Q: The target is an archaeal YhcG N-terminal domain-containing protein, possibly just one domain of it: MNKQLLEDLHFILDEVEAKIGNKIEKILVEMYWQIGYCLREYPKEEITVIIKELSILLNVEEKILLDSYYFYKEYPLKKKIGRIGA

The starting minibinder is: EKISEEDINKISYLLTDKLPSEFAELIEEIVNKVSKKVENEEEKQIAAEKLVRIFKKHFGGGGLFEIVINYMLKNAKTDNPFFKEFVEELKKEA

Folding the sequences together gives this model.
């Protein structure tokens, strides 16, 4: 039984969880923003049809695309998106 | 009313290349750090299960999670046994 090794593992996994969570959220937020940026010029009246077509073409859920569209509209300043996931 | 081919290609790149590669880099960093501390199969299993829980919490389940898993399965080139166990645990959550 190596008690010190178990304690080290728990400490590392706890530290890793905090850092991983922040890095994952940063990557996802950046992705949502960039997809929304691509869609930014399409009007609200057209976006549902466009997203349905994209979802089929790219084999990706409509929700991801729709959330990206409105995420960019809410946060068009890329500088601030780094703090939302934290 | 039609999305441009340029926008289709850029969104495709983001979903099929950029996102998975950024997560692959993150996962490689984590696997290397954790594998130095685990010495037996019980510890590897505990660490793999916790890492999967962390990733699933942030991804949820669904399309993004499957895209990343499929990318890692196709592009995994490490012989690290912990990485293989981590990927297998990820598949259980898909």
């Amino acid at each position: 039984m190596n008690k010190q090794l178990l304690e080290d593992l728990h400490f590392i996994l706890d530290e890793v969880e905090a850092k991983i969570g922040n890095k994952i959220e940063k990557i996802l937020v950046e992705m949502y923003w960039q997809i929304g940026y691509c869609l930014r010029e399409y009007p609200k009246e057209e976006i549902t049809v466009i997203i349905k077509e994209l979802s089929i073409l790219l084999n990706v859920e409509e929700k991801i695309l729709l959330d990206s569209y409105y995420f960019y509209k809410e946060y068009p300043l890329k500088k601030k998106i780094g703090r939302i996931g934290a | 009313e039609k999305i441009s081919e340029e926008d289709i290609n850029k969104i495709s790149y983001l979903l099929t290349d950029k996102l998975p590669s950024e997560f692959a880099e993150l996962i490689e960093e984590i696997v290397n750090k954790v594998s130095k501390k685990v010495e037996n199969e019980e510890e590897k299993q505990i660490a793999a299960e916790k890492l999967v829980r962390i990733f699933k919490k942030h991804f949820g389940g669904g399309g993004l999670f499957e895209i990343v898993i499929n990318y890692m399965l196709k592009n995994a080139k490490t012989d690290n046994p912990f990485f293989k166990e981590f990927v297998e645990e990820l598949k259980k959550e898909a």

Where do they meet?

A: Mainly along a hydrophobic, helical surface of the target that includes I20, I24, I27, M31 and I35. The binder covers it largely with its first two helices. All structures and binding outcomes here come from computational prediction, not measurement.

Q: How does the binder mutation F59L look for binding?

A: Promising: predicted binding improves. In the second helix, leucine rests against target L28 as phenylalanine does, while binder G63 loses a backbone hydrogen bond to target E61. The smaller side chain may fit more easily, though the contacts don't settle that. This becomes the running best.

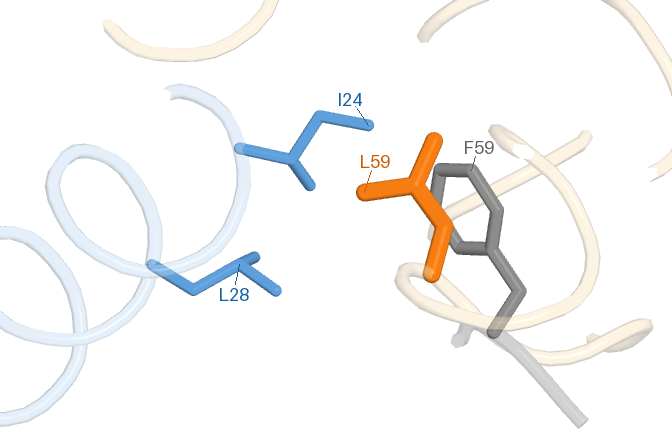
F59L beside target I24 and L28, with the old side chain gray, the new one orange and target residues blue. These views use one predicted model apiece and draw its polar contacts as dashes; only those that persist from model to model count as bonds in the text.

Q: Does K2L strengthen, weaken or preserve binding?

A: Preserves it, by this estimate. Lysine in the opening loop only grazes target Y42, whereas leucine reaches target V49 and I50. The added hydrophobic contact brings no clear benefit, so lysine stays.

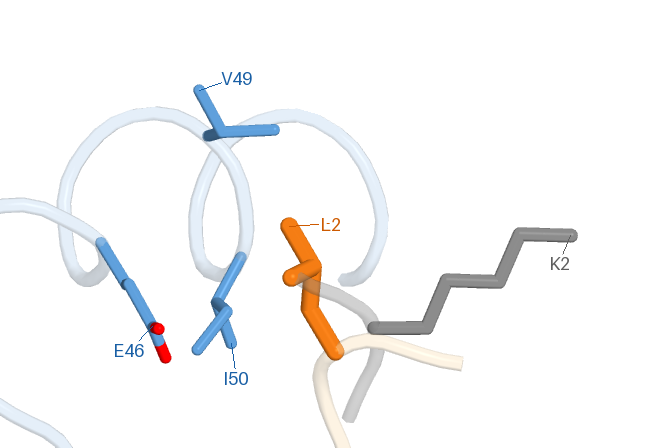
K2L with target E46, V49 and I50.

Q: Would an L26E variant lose grip?

A: Yes, its modelled grip loosens. Leucine in the first helix lies against target K23 and I24. Glutamate forms a salt bridge with that lysine but gives up the isoleucine, suggesting that the charge pair cannot repay the lost nonpolar cover. Leucine is kept.

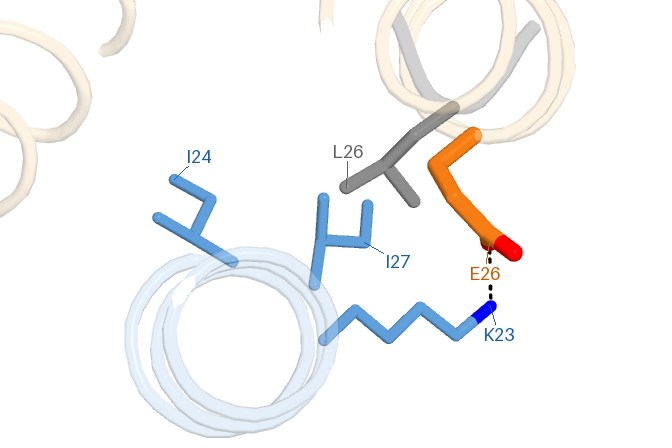
L26E with target K23, I24 and I27.

Q: Your verdict on E1H: tighter, looser or the same?

A: The same, in the prediction. Either residue at the binder's tip only brushes target E46 and I50, and the mutation is dropped.

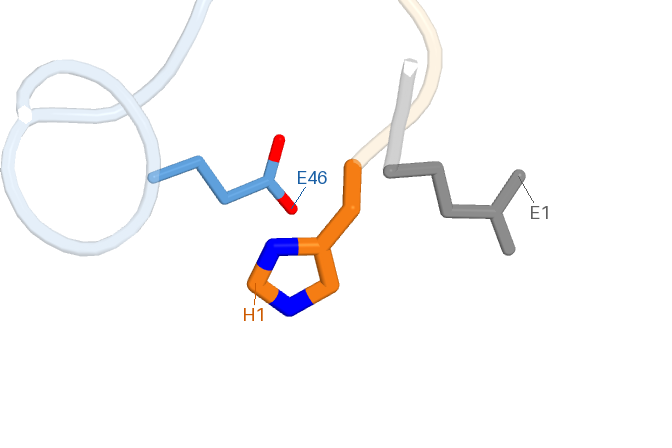
E1H with target E46.

Q: How does E43Q fare against the running best?

A: It is predicted to fare about equally. Glutamine keeps this second-helix position against target L5 and L9, so the charge seems dispensable. The running best stands.

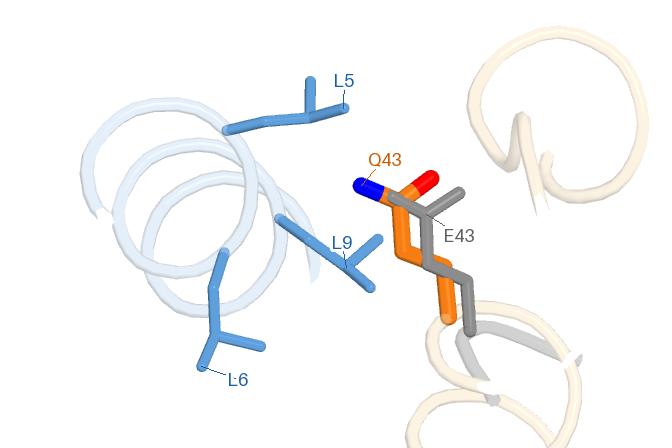
E43Q with target L5, L6 and L9.

Q: What's the likely effect of I3V?

A: No real change is expected. Valine retains the opening loop's contacts with target Y42, I50 and L54 and adds target E53. Either branched side chain apparently serves, and isoleucine stays.

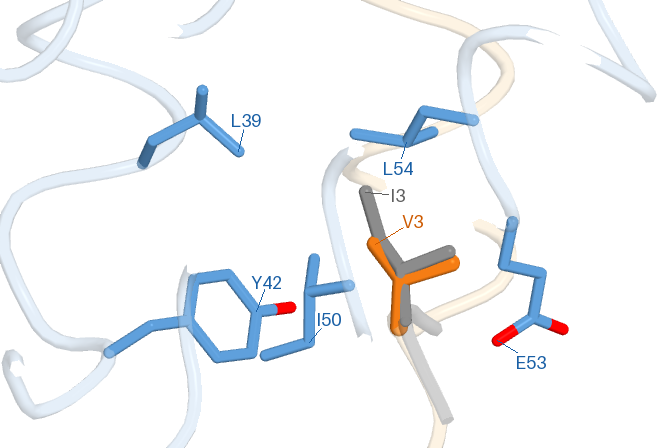
I3V with target Y42, I50, E53 and L54.

Q: How does L15I look?

A: Unremarkable, with computed binding unchanged. This first-helix position keeps target I35 but loses target V60, and binder I11 parts from target L58. Those losses seem tolerable, but the mutation is not adopted.

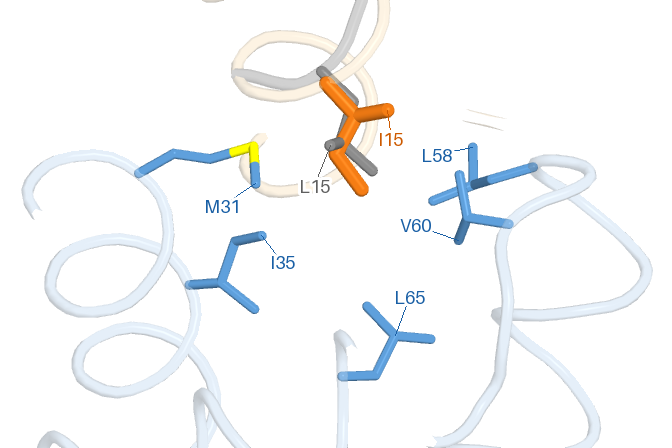
L15I with target M31, I35, L58 and V60.

Q: What's your best estimate for A47V?

A: It is predicted to preserve binding. Alanine in the second helix hardly reaches target L13, while the larger valine meets target L9. There is apparently room for bulk but little reward, so alanine remains.

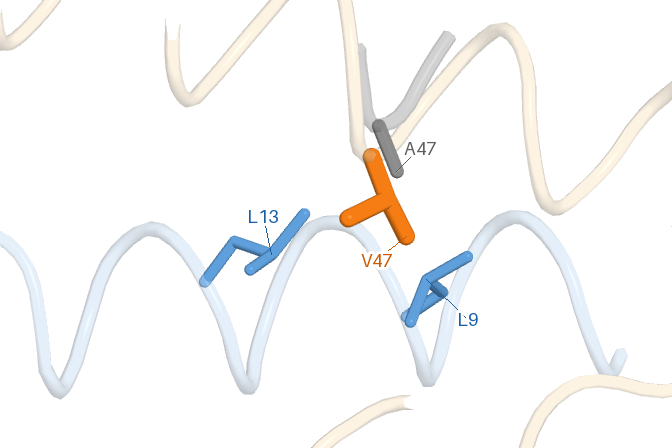
A47V with target L9 and L13.

Q: Would E1R cost any grip?

A: No, the predicted grip stays the same. Arginine trades glancing contact with target E46 and I50 for an equally faint approach to target E53. Reversing the charge seems to matter little at this loose end, and it is not carried forward.

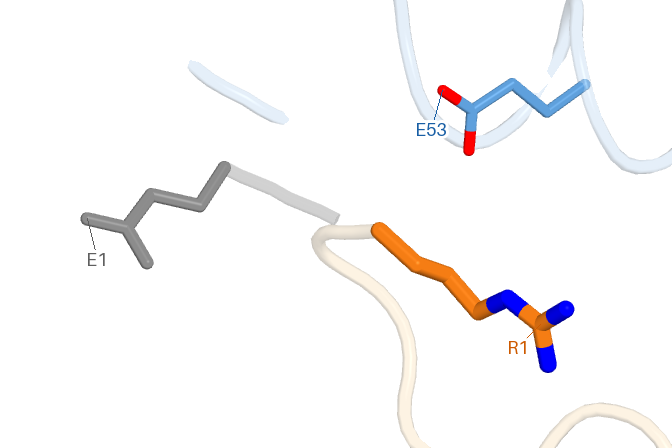
E1R near target E53, with the old binder laid onto the new pose.

Q: Tighter, looser or the same with F55K?

A: Far looser, by prediction. Phenylalanine in the second helix sits against target I24, whereas lysine finds no stable partner on the target. Putting a charge beside this hydrophobic patch is probably costly, and it may also disturb the binder's own packing. Phenylalanine stays.

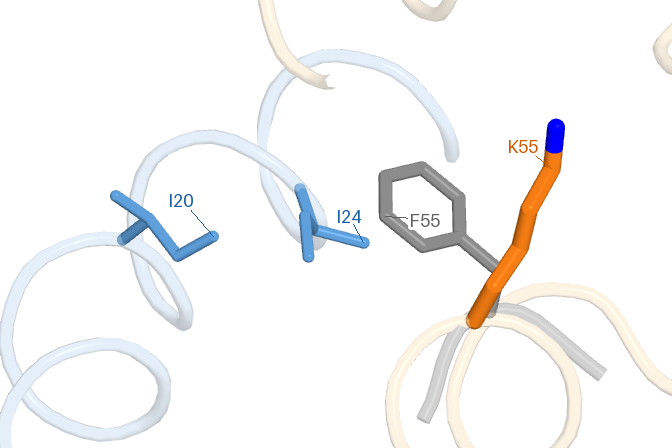
F55K with target I20 and I24.

Q: How does E1L compare with the running best?

A: About equally, as modelled, so it is left out. Leucine settles against target E53, where glutamate only skims target E46 and I50. Together with the histidine and arginine trials, this suggests the tip contributes little.

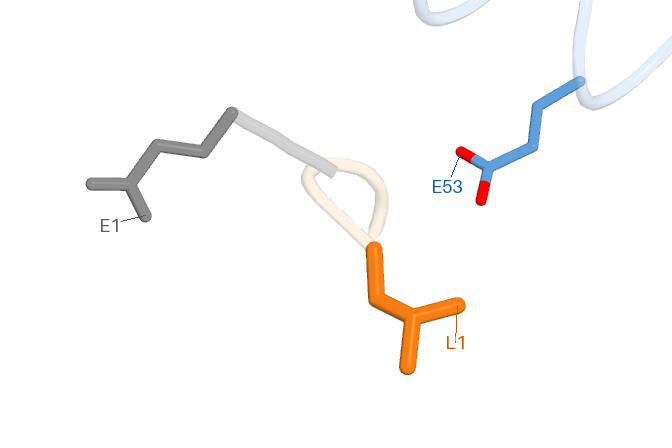
E1L near target E53, with the old binder laid onto the new pose.

Q: What is E22F likely to do?

A: A loss in binding is expected. Both side chains lean on target I27 from the first helix, and binder G62 even gains a backbone hydrogen bond to target E61, so the contacts don't explain the loss. Glutamate is retained.

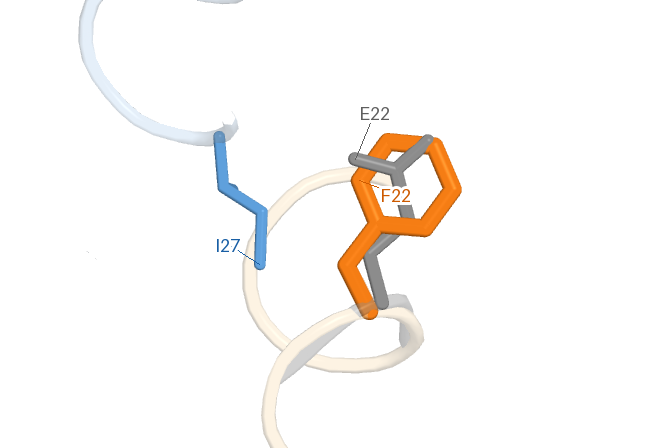
E22F with target I27.

Q: How does G62P look for binding?

A: Poor; predicted binding deteriorates. In the loop after the second helix, either residue makes only slight contact with target E61. Farther away, binder K18 loses its hydrogen bond to target Q34. Proline may restrict a backbone shape that glycine allows, though that is an inference. Glycine stays.

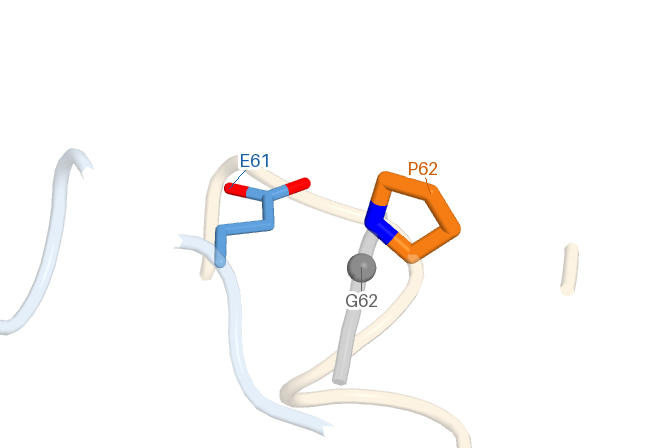
G62P with target E61.

Q: Would L19V strengthen, weaken or preserve binding?

A: Preserve it, by this estimate. Valine meets target M31 from the first helix just as leucine does. The bond between binder K18 and target Q34 disappears here too, so its loss alone probably doesn't explain the proline result. The running best is unchanged.

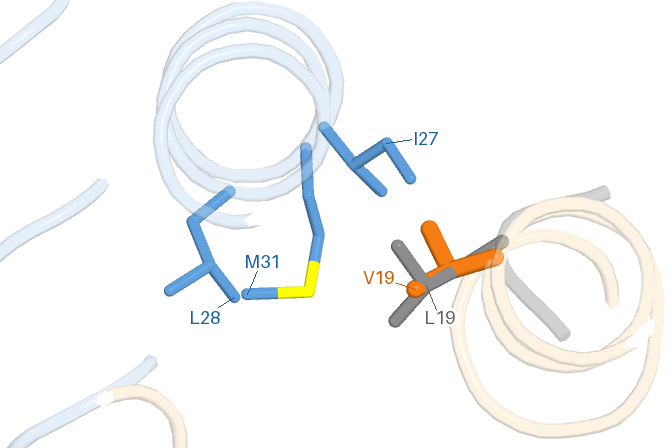
L19V with target I27, L28 and M31.

Q: If F23V were made, would it lose grip?

A: No, its grip is predicted to tighten. Phenylalanine in the first helix spans target I24, I27 and L28, and valine keeps only I27. Elsewhere, however, binder L15 gains target M31, binder I30 gains target V16, and binder L51 gains target L13. Binder K33 also no longer sits near the like-charged target K23.

Removing the ring may let the helices settle better, despite the loss of other contacts such as the binder K18 hydrogen bond. F23V joins F59L in the running best.

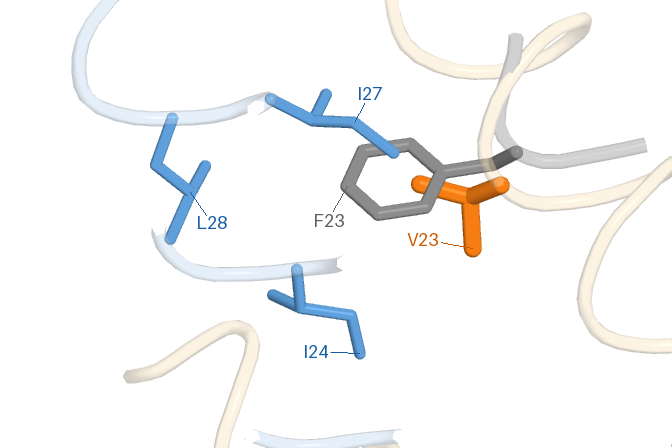
F23V with target I24, I27 and L28.

Q: What's the verdict on I11L?

A: Looser, as computed. Isoleucine in the first helix nestles against target I35, C38 and L39. Leucine exchanges target L39 for L54 and L58, and binder L15 loses target M31. Since both are hydrophobic, branching probably makes the difference. Isoleucine is kept.

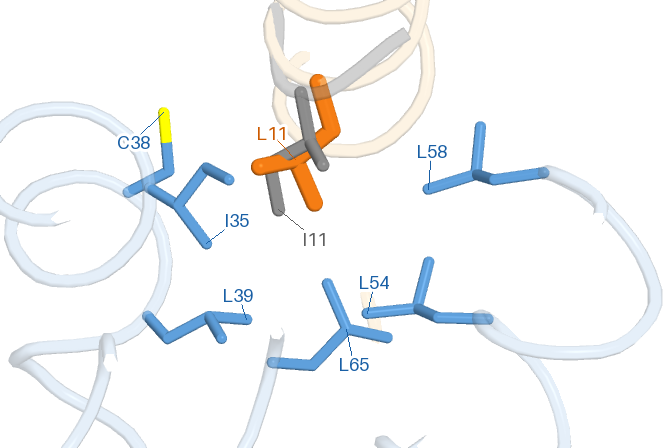
I11L with target I35, C38, L39, L54 and L58.

Q: How does H58Y fare?

A: About equally, in the prediction. Tyrosine keeps this second-helix position's hydrogen bond to target E17 and its contacts with target G21 and I24, while lying more fully against that glutamate. Either polar ring seems adequate, and histidine stays.

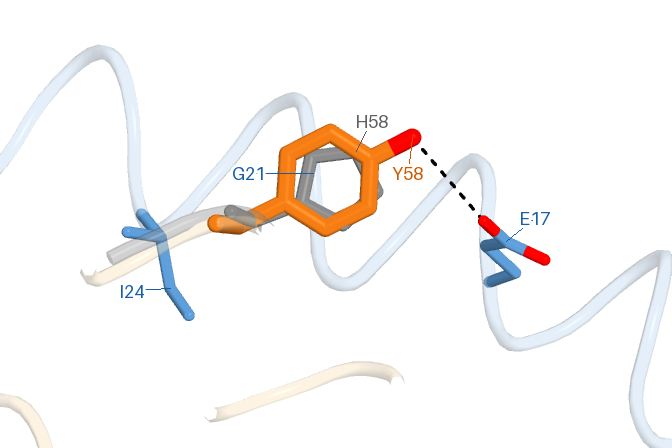
H58Y with target E17, G21 and I24.

Q: Which design is best overall?

A: The one carrying F59L and F23V, which has a confidently modelled interface and is predicted to bind far better than the start: EKISEEDINKISYLLTDKLPSEVAELIEEIVNKVSKKVENEEEKQIAAEKLVRIFKKHLGGGGLFEIVINYMLKNAKTDNPFFKEFVEELKKEA

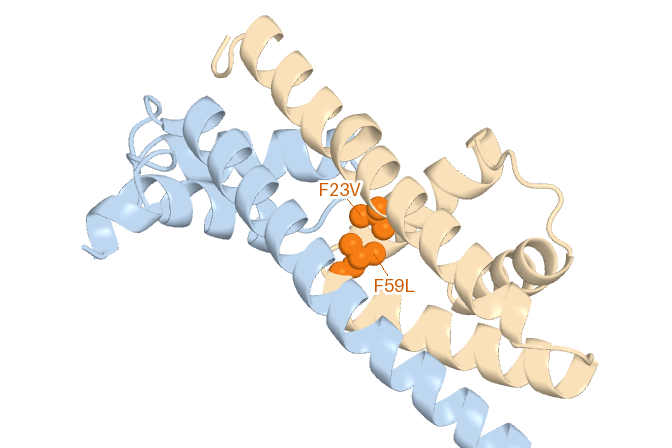
The final complex, with the target pale blue, the binder pale orange and the side chains from F23V and F59L as orange spheres.

Q: What does this target want from a binder?

A: The predictions favor hydrophobic side chains that fit its helical surface, and bigger is not always better. They prefer binder F55 over target I20 and I24, binder L26 against target K23 and I24, and binder I11 among target I35, C38 and L39. At binder positions 23 and 59, they favor valine and leucine respectively over phenylalanine.

Polar contacts border this surface in the model. Binder S4 and D7 hydrogen-bond to target Y42, and binder E29, K50 and K57 pair with target K19, D14 and E17 respectively, though no trial tests these directly. Binder position 58 accepts histidine or tyrosine.

The predictions argue against lysine at binder position 55 above all, and also against glutamate at 26, leucine at 11, phenylalanine at 22 and proline at 62. The mutations tried at the binder's N-terminal tip offer little either way.